Designing a minibinder against a Bacillota superoxide dismutase copper/zinc binding domain-containing protein

Target sequence: MTDHHTDNSYENPGRLYLETALSQMPAAYAELMGNPGTGEINGMVRFYPIGAGVLVNAEIYGLPVSTVPCGSEIFGFHIHEGHSCTGDSSDPYANAGAHYNPALCPHPAHEGDLPPLFGNNGSAWMMYYTDRFRVPDIIGKTVIIHSSPDDFSTQPAGHSGTKIACGTIHSV

Starting minibinder: MLVLPLSFGVVIIVDDDDDIEYLGDPDVDDRVEVYSGPDIYIVSIYDEDGDLLGVIYLPKRRR

The two are predicted to dock like this:
Amino acid sequence: MTDHHTDNSYENPGRLYLETALSQMPAAYAELMGNPGTGEINGMVRFYPIGAGVLVNAEIYGLPVSTVPCGSEIFGFHIHEGHSCTGDSSDPYANAGAHYNPALCPHPAHEGDLPPLFGNNGSAWMMYYTDRFRVPDIIGKTVIIHSSPDDFSTQPAGHSGTKIACGTIHSV
Amino acid sequence: MLVLPLSFGVVIIVDDDDDIEYLGDPDVDDRVEVYSGPDIYIVSIYDEDGDLLGVIYLPKRRR
């Protein structure tokens, strides 16, 4: 074994090298925007290839803040198959379609099923590593924030409520 | 090496045995909580007022 001056082993299965990824440009991103009823919502989701998987980082602002007792500030968060943040009067992002699900699994095992966003006075920050897809697989698809918590069991979308923000995934 | 973003000053390392180690300032560490579940680590980061700033989700290797 040729030794380098380091305290670490050369083998690192299960370690994540986030420091290097976060110091570089992401490989893809989605700029999330609200609709007329949720126009304050904005933010960025960035995708960094790491090993055989992807590090997903979300930084979101302008999320609804509850004004009722026992109100929730937890938001469903998913990648959808569709390529457009358009829709109709009943669903502004109907053309985003269903959750990204190439392996044809039930919710919450879709490749596009991400952990929820936890709002803190309208802001949310999260990071999530997954090997269920590679960055090229999701280019052109959409990222959706939902109005309610994902219950992680109801088909097909976890009873997450309405879609309140959307962004198309672009390569860098 | 897993590094929390920017202003937290905490480095979290998940080794081959799924153990979490971190290197950081003791004055900052009180604002970081680590949950170790059967299939996932969840790292919660709080501000000085105790409000949640962010969450990191790290799947574990299955044994």

The structures and binding effects described here come from computation, and none has been measured.

When I45Q, L52F, I56M and L58A are modeled together, the complex is strongly destabilized. In the starting design, our first incumbent, binder L52 rests against target F118 and I56 against target W125 and M127, while I45 and L58 have no lasting contact. The variant finds no reliable pose, so I cannot apportion blame.

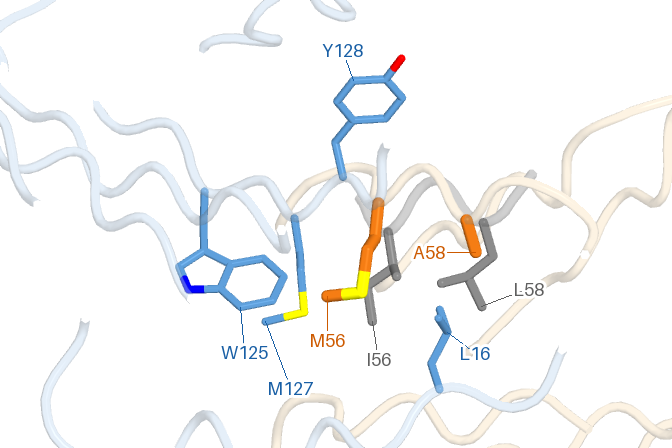
I56M and L58A on the earlier pose near target W125 and M127, with old side chains gray, new ones orange and target residues blue. Dashes in these pictures mark polar contacts in a single prediction; the discussion ignores those that don't recur across predictions.

For E21T, G37F, I56V and Y57W, the predicted call is sharply reduced binding. Binder Y57 lies on target P115, M126 and Y128, and its backbone hydrogen-bonds to target M127 and Y129, pairing strand with strand. Two replacements alter this binder strand and two fall outside the interface. With no dependable placement, their effects cannot be separated.

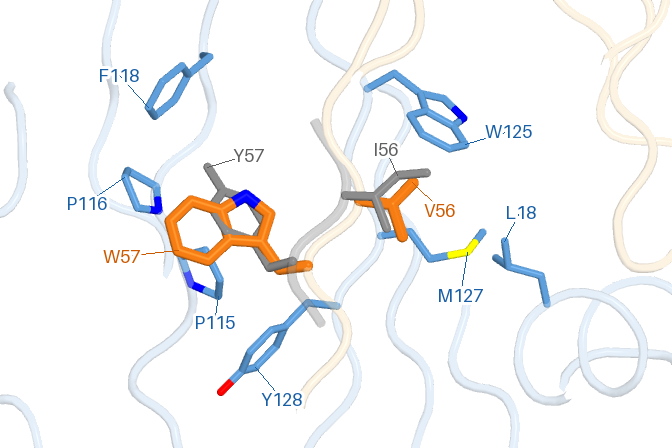
Y57W and I56V with target P115, F118, W125 and M127.

The D16Y, L52S, L53F, Y57M variant is predicted to bind far less strongly than the incumbent. It does not dock convincingly. Serine removes the hydrocarbon that met target F118, and methionine replaces the ring that covered target P115 and Y128, so lost nonpolar packing is a plausible cause.

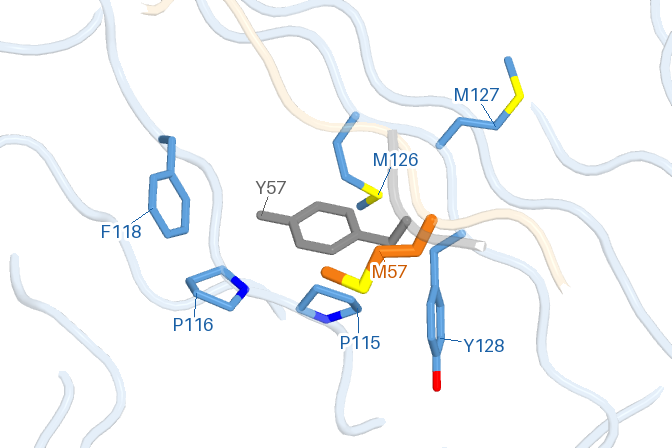
Y57M with target P115, M126 and Y128.

Modeled next are P5L, I13Q, V14N and L58I, which appear to impair binding. In the incumbent, binder I13 leans on target R15 and V14 grazes target G14. Making both polar might disturb their strand, but the variant's position is too uncertain to tell. The starting design stays.

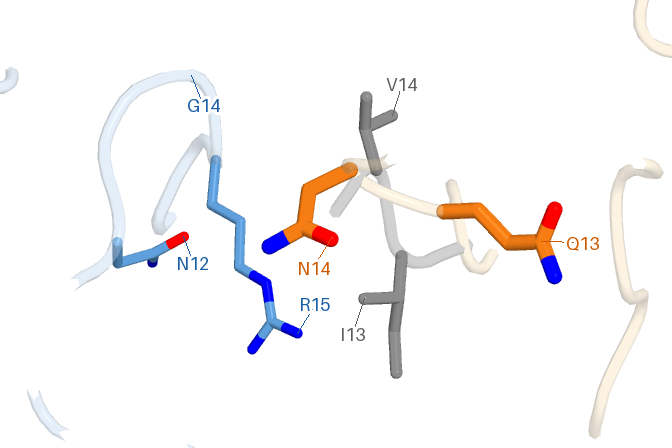
I13Q and V14N on the earlier pose near target G14 and R15.

When F8W, D30S, I56V and Y57W are modeled, the complex is stabilized, and this variant becomes the incumbent. Binder W8 reaches target W125, where phenylalanine had no lasting contact. W57 keeps the tyrosine's interactions and adds target P116 and F118, as suits a broader ring on a nonpolar patch. V56 keeps the isoleucine's partners, and S30 stays clear. The binder shifts, bringing its L4 onto target L55 and its L6 onto target W125 and M127, while its L52 leaves target F118. I56V and Y57W also appeared in the second variant, so their company evidently matters.

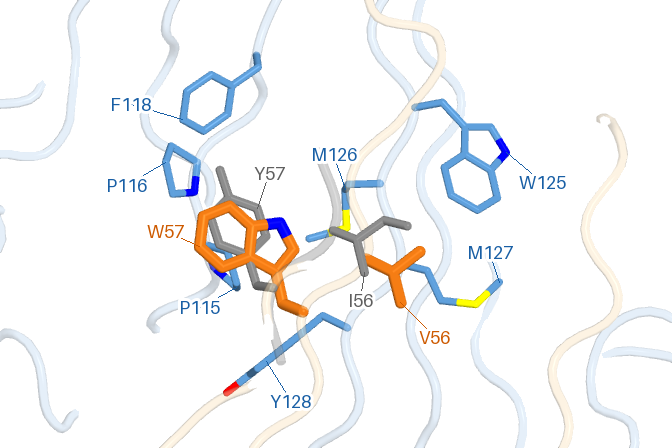
Y57W and I56V with target P115, P116, F118, W125 and M127.

With D16E, L52Y, W57M and P59H, the prediction is a large loss of binding. No credible pose emerges. Methionine again displaces an aromatic at binder position 57, and histidine replaces the proline lying against target Y128 and Y129. Either could spoil the fit along the paired strand.

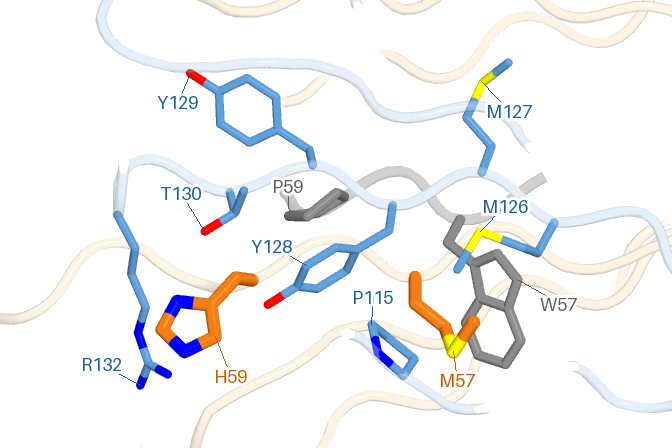
W57M and P59H with target P115, Y128 and Y129.

The W8F, D19N, G24P, W57Y variant is expected to bind less strongly than the incumbent. In a shifted pose, binder F8 still touches target W125, but Y57 gives up target P116 and F118. That supports the larger ring at 57, although N19 and P24, both off the interface, could act through the fold.

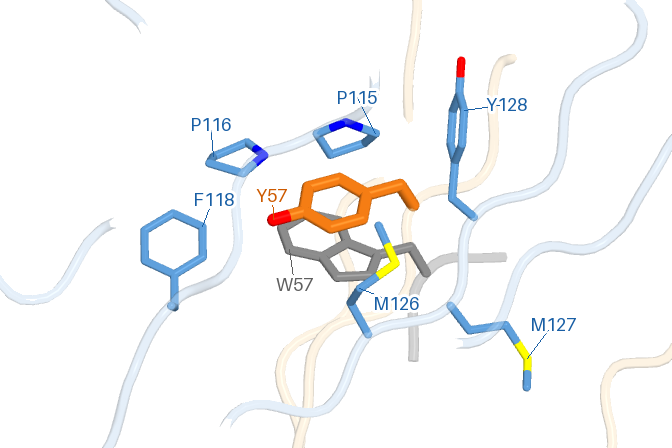
W57Y with target P115, P116 and F118.

L4W, S36H and V56Y are modeled next and appear to impair binding severely. Binder L4 sits on target L55 and M127, and V56 on target W125 and M127. Two bulky rings converging on that methionine may crowd it, though the variant yields no trustworthy pose in which to check.

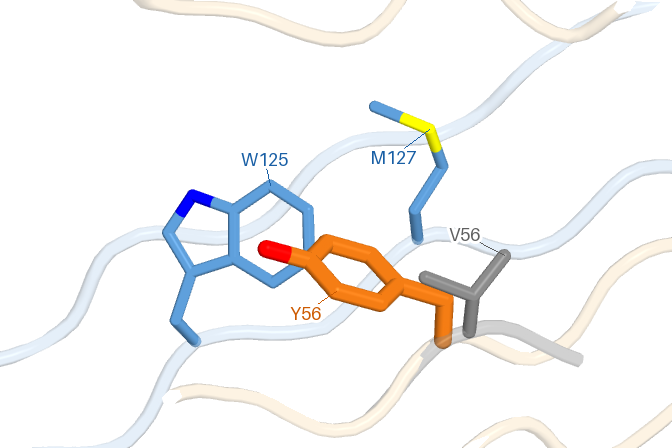
V56Y on the earlier pose beside target W125 and M127.

Modeling E21T, L23E, Y35Q and S36D destabilizes the complex. Binder position 21 merely trades a brush with target T6 for one with target H5, and the others make no lasting contact. The pose moves so that binder L52 regains target F118 and W57 loses target M126. The effect is presumably indirect.

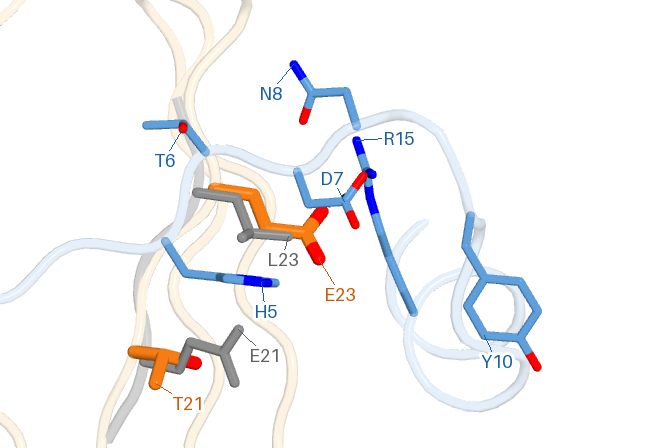
L23E and E21T near target H5 and T6, with the old binder laid onto the new pose.

For S36A, L52E, G54L and V56S, the predicted call is much weaker binding. The binder has no well-defined placement. Leucine adds bulk where binder G54 skims target W125, serine strips nonpolar surface from position 56, and glutamate puts charge into the loop that hydrogen-bonds to target N120. Any of these could contribute.

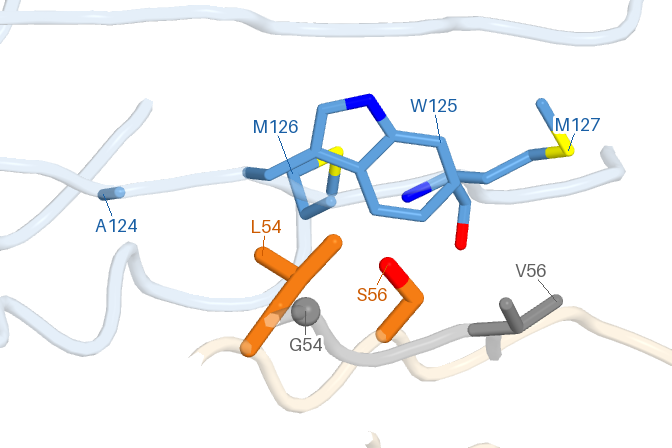
V56S and G54L on the earlier pose near target W125 and M127.

The Y22F, G54L, P59F variant is computed to bind far less strongly than the incumbent. It too lacks a reliable pose. G54L recurs, which hints at limited room beside target W125, but losing the compact binder proline next to target Y128 and Y129 is an equally good suspect.

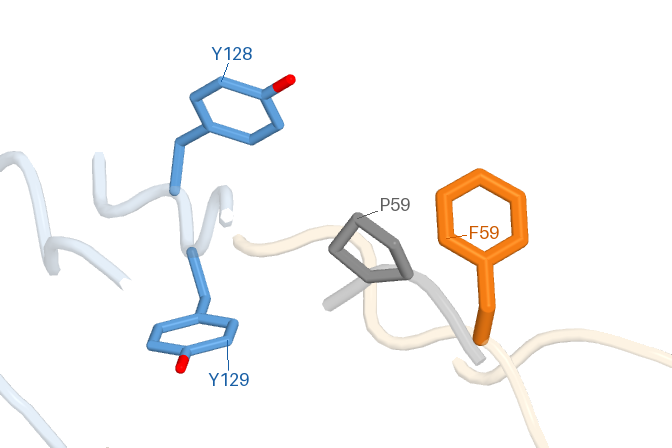
P59F on the earlier pose beside target Y128 and Y129.

In the model, I20V, E21T and L23E appear to leave binding essentially unaffected, and the incumbent stays. None of the new side chains holds a target contact, though the pose shifts and binder L4 slips off target L55. Since E21T and L23E are tolerated here, Y35Q and S36D look the likelier cause of the earlier loss.

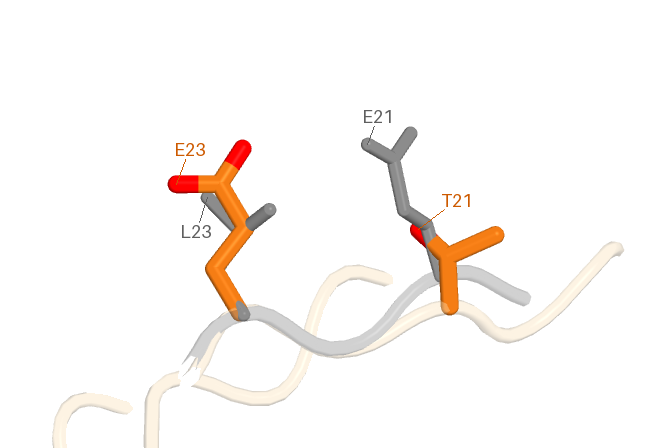
E21T and L23E, with the old binder laid onto the new pose and no target residue close enough to draw.

When G24S, V56W and W57Y are modeled, the complex is greatly destabilized. No convincing pose remains. Tyrosine at binder position 57 has docked before, so I suspect the tryptophan at 56, which, like the earlier tyrosine there, may be too large for the space by target M127.

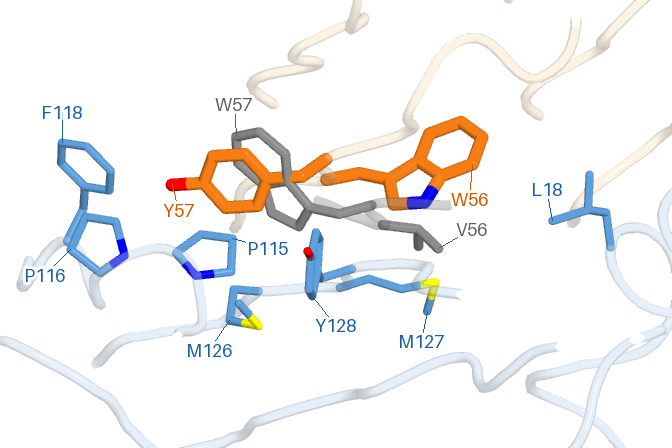
W57Y and V56W with target P116, F118 and M127.

For L6Q, L52M and P59I, the prediction is sharply reduced binding. Glutamine puts a polar amide where binder L6 covers target W125 and M127, and the proline beside target Y128 is replaced again. Both could be costly, but the placement is too uncertain to choose between them.

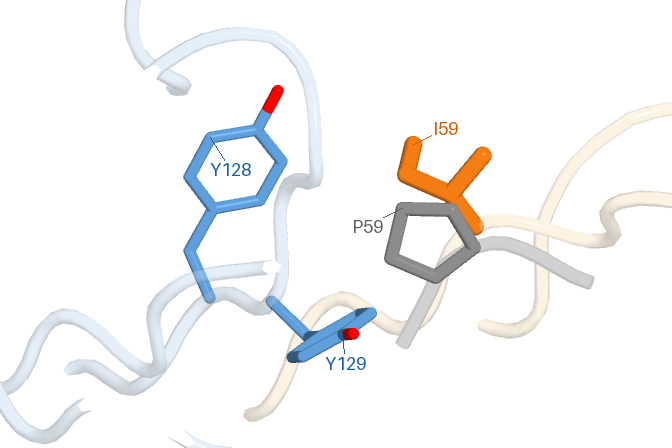
P59I beside target Y128 and Y129.

The P5R, S7P, V55T variant is predicted to bind far more strongly, and it becomes the incumbent. Binder P7 settles against target W125, which serine did not; proline rings often stack well on aromatics. R5 only grazes target E19, T20 and L22, but it restores a backbone NH that proline lacks. T55 keeps the valine's backbone hydrogen bonds to target W125 and M127. As the pose adjusts, binder L52 recovers target F118 and V56 leaves target W125. No replacement can claim the gain alone.

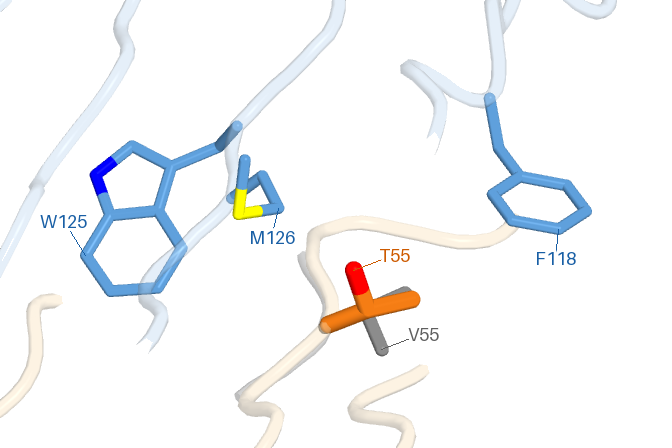
V55T with target F118, W125 and M126.

Modeled next are L2M, G24T and Y41N, which appear to enhance binding, so all three are carried forward. Binder L2 only brushed target I50, whereas the longer, flexible methionine lies against target Y129, which binder P59 now vacates. T24 and N41 stay off the interface. The methionine is the visible explanation, but it is not tested alone.

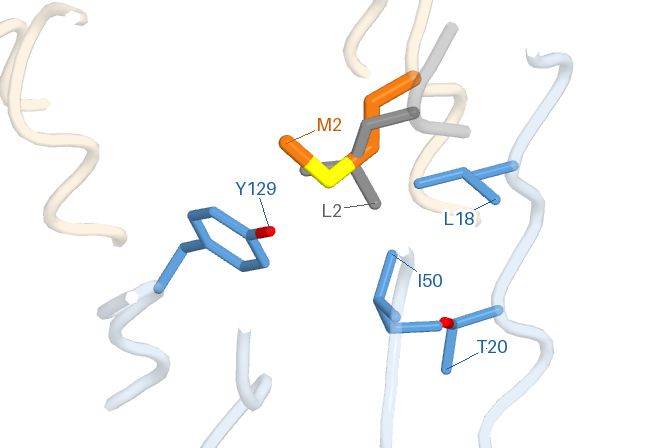
L2M with target I50 and Y129.

With R5Q, L53I and P59F modeled, the complex is strongly destabilized. In the incumbent, binder R5 now forms a salt bridge with target E19 and pairs its backbone with target T20. Glutamine could keep the pairing but not the charge. Phenylalanine also displaces the proline on target Y128, and the variant has no dependable pose.

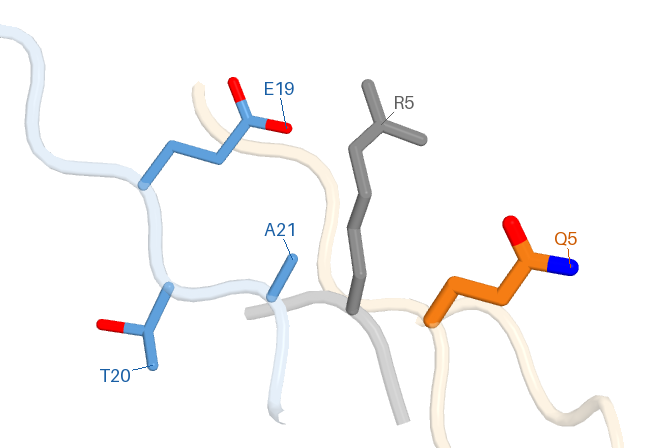
R5Q on the earlier pose near target E19 and T20.

For R5V, L6F, T55A and P59R, the predicted call is a large drop in binding. Binder V5 loses the arginine's hold on target E19 and T20, while F6 and A55 keep their predecessors' contacts. In the shifted pose, binder R59 hydrogen-bonds to target Y128 and Y129, and the binder's tail gains contacts, but R59 and R62 both approach the positive target R132, and W57 loses target M126. The lost salt bridge and the repulsion probably outweigh the additions.

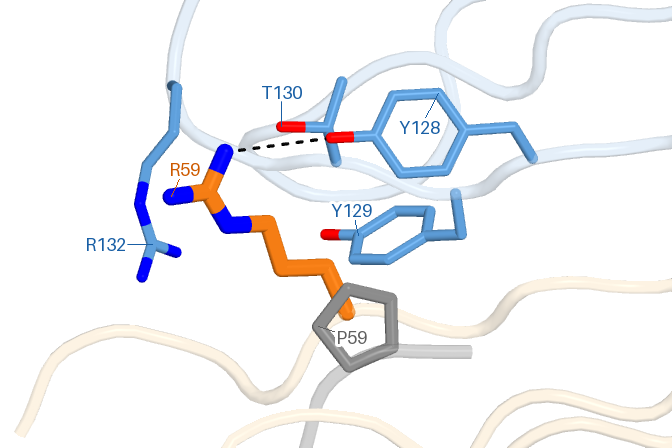
P59R with target Y128, Y129, T130 and R132.

The best design, predicted to bind far better than the start and with a confidently modeled interface, carries L2M, P5R, S7P, F8W, G24T, D30S, Y41N, V55T, I56V and Y57W: MMVLRLPWGVVIIVDDDDDIEYLTDPDVDSRVEVYSGPDINIVSIYDEDGDLLGTVWLPKRRR

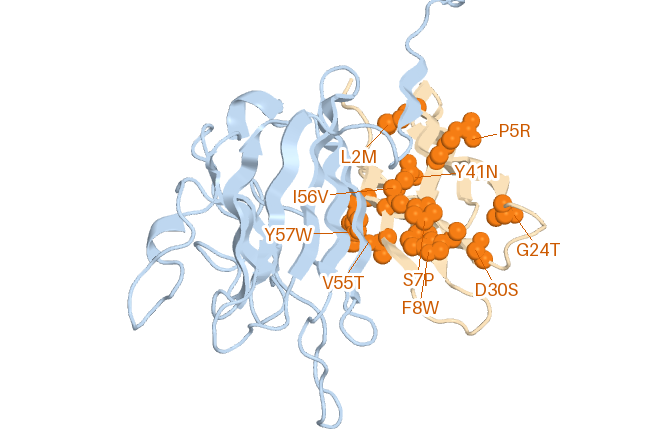
The whole final complex, with the target pale blue, the binder pale orange and side chains that differ from the start as orange spheres.

The predictions favor a binder that pairs with two target strands. Binder V3 and R5 make backbone hydrogen bonds to target L18 and T20, and binder T55 and W57 to target W125, M127 and Y129. Along the first binder strand, the preference is for methionine at 2 against target Y129, leucines at 4 and 6 around target M127, arginine at 5 facing target E19, and proline at 7 with tryptophan at 8 on target W125. Along the other, it is for a compact nonpolar residue at 56, tryptophan at 57 across target P115, P116, F118, M126 and Y128, and proline at 59, with leucine in the preceding loop at 52 on target F118.

The models argue against bulk at binder positions 4, 54 and 56, polar side chains at 6, 52 and 56, losing the aromatic at 57 or the arginine at 5, and positive charge near target R132. Because the replacements came in groups, each of these preferences remains an inference.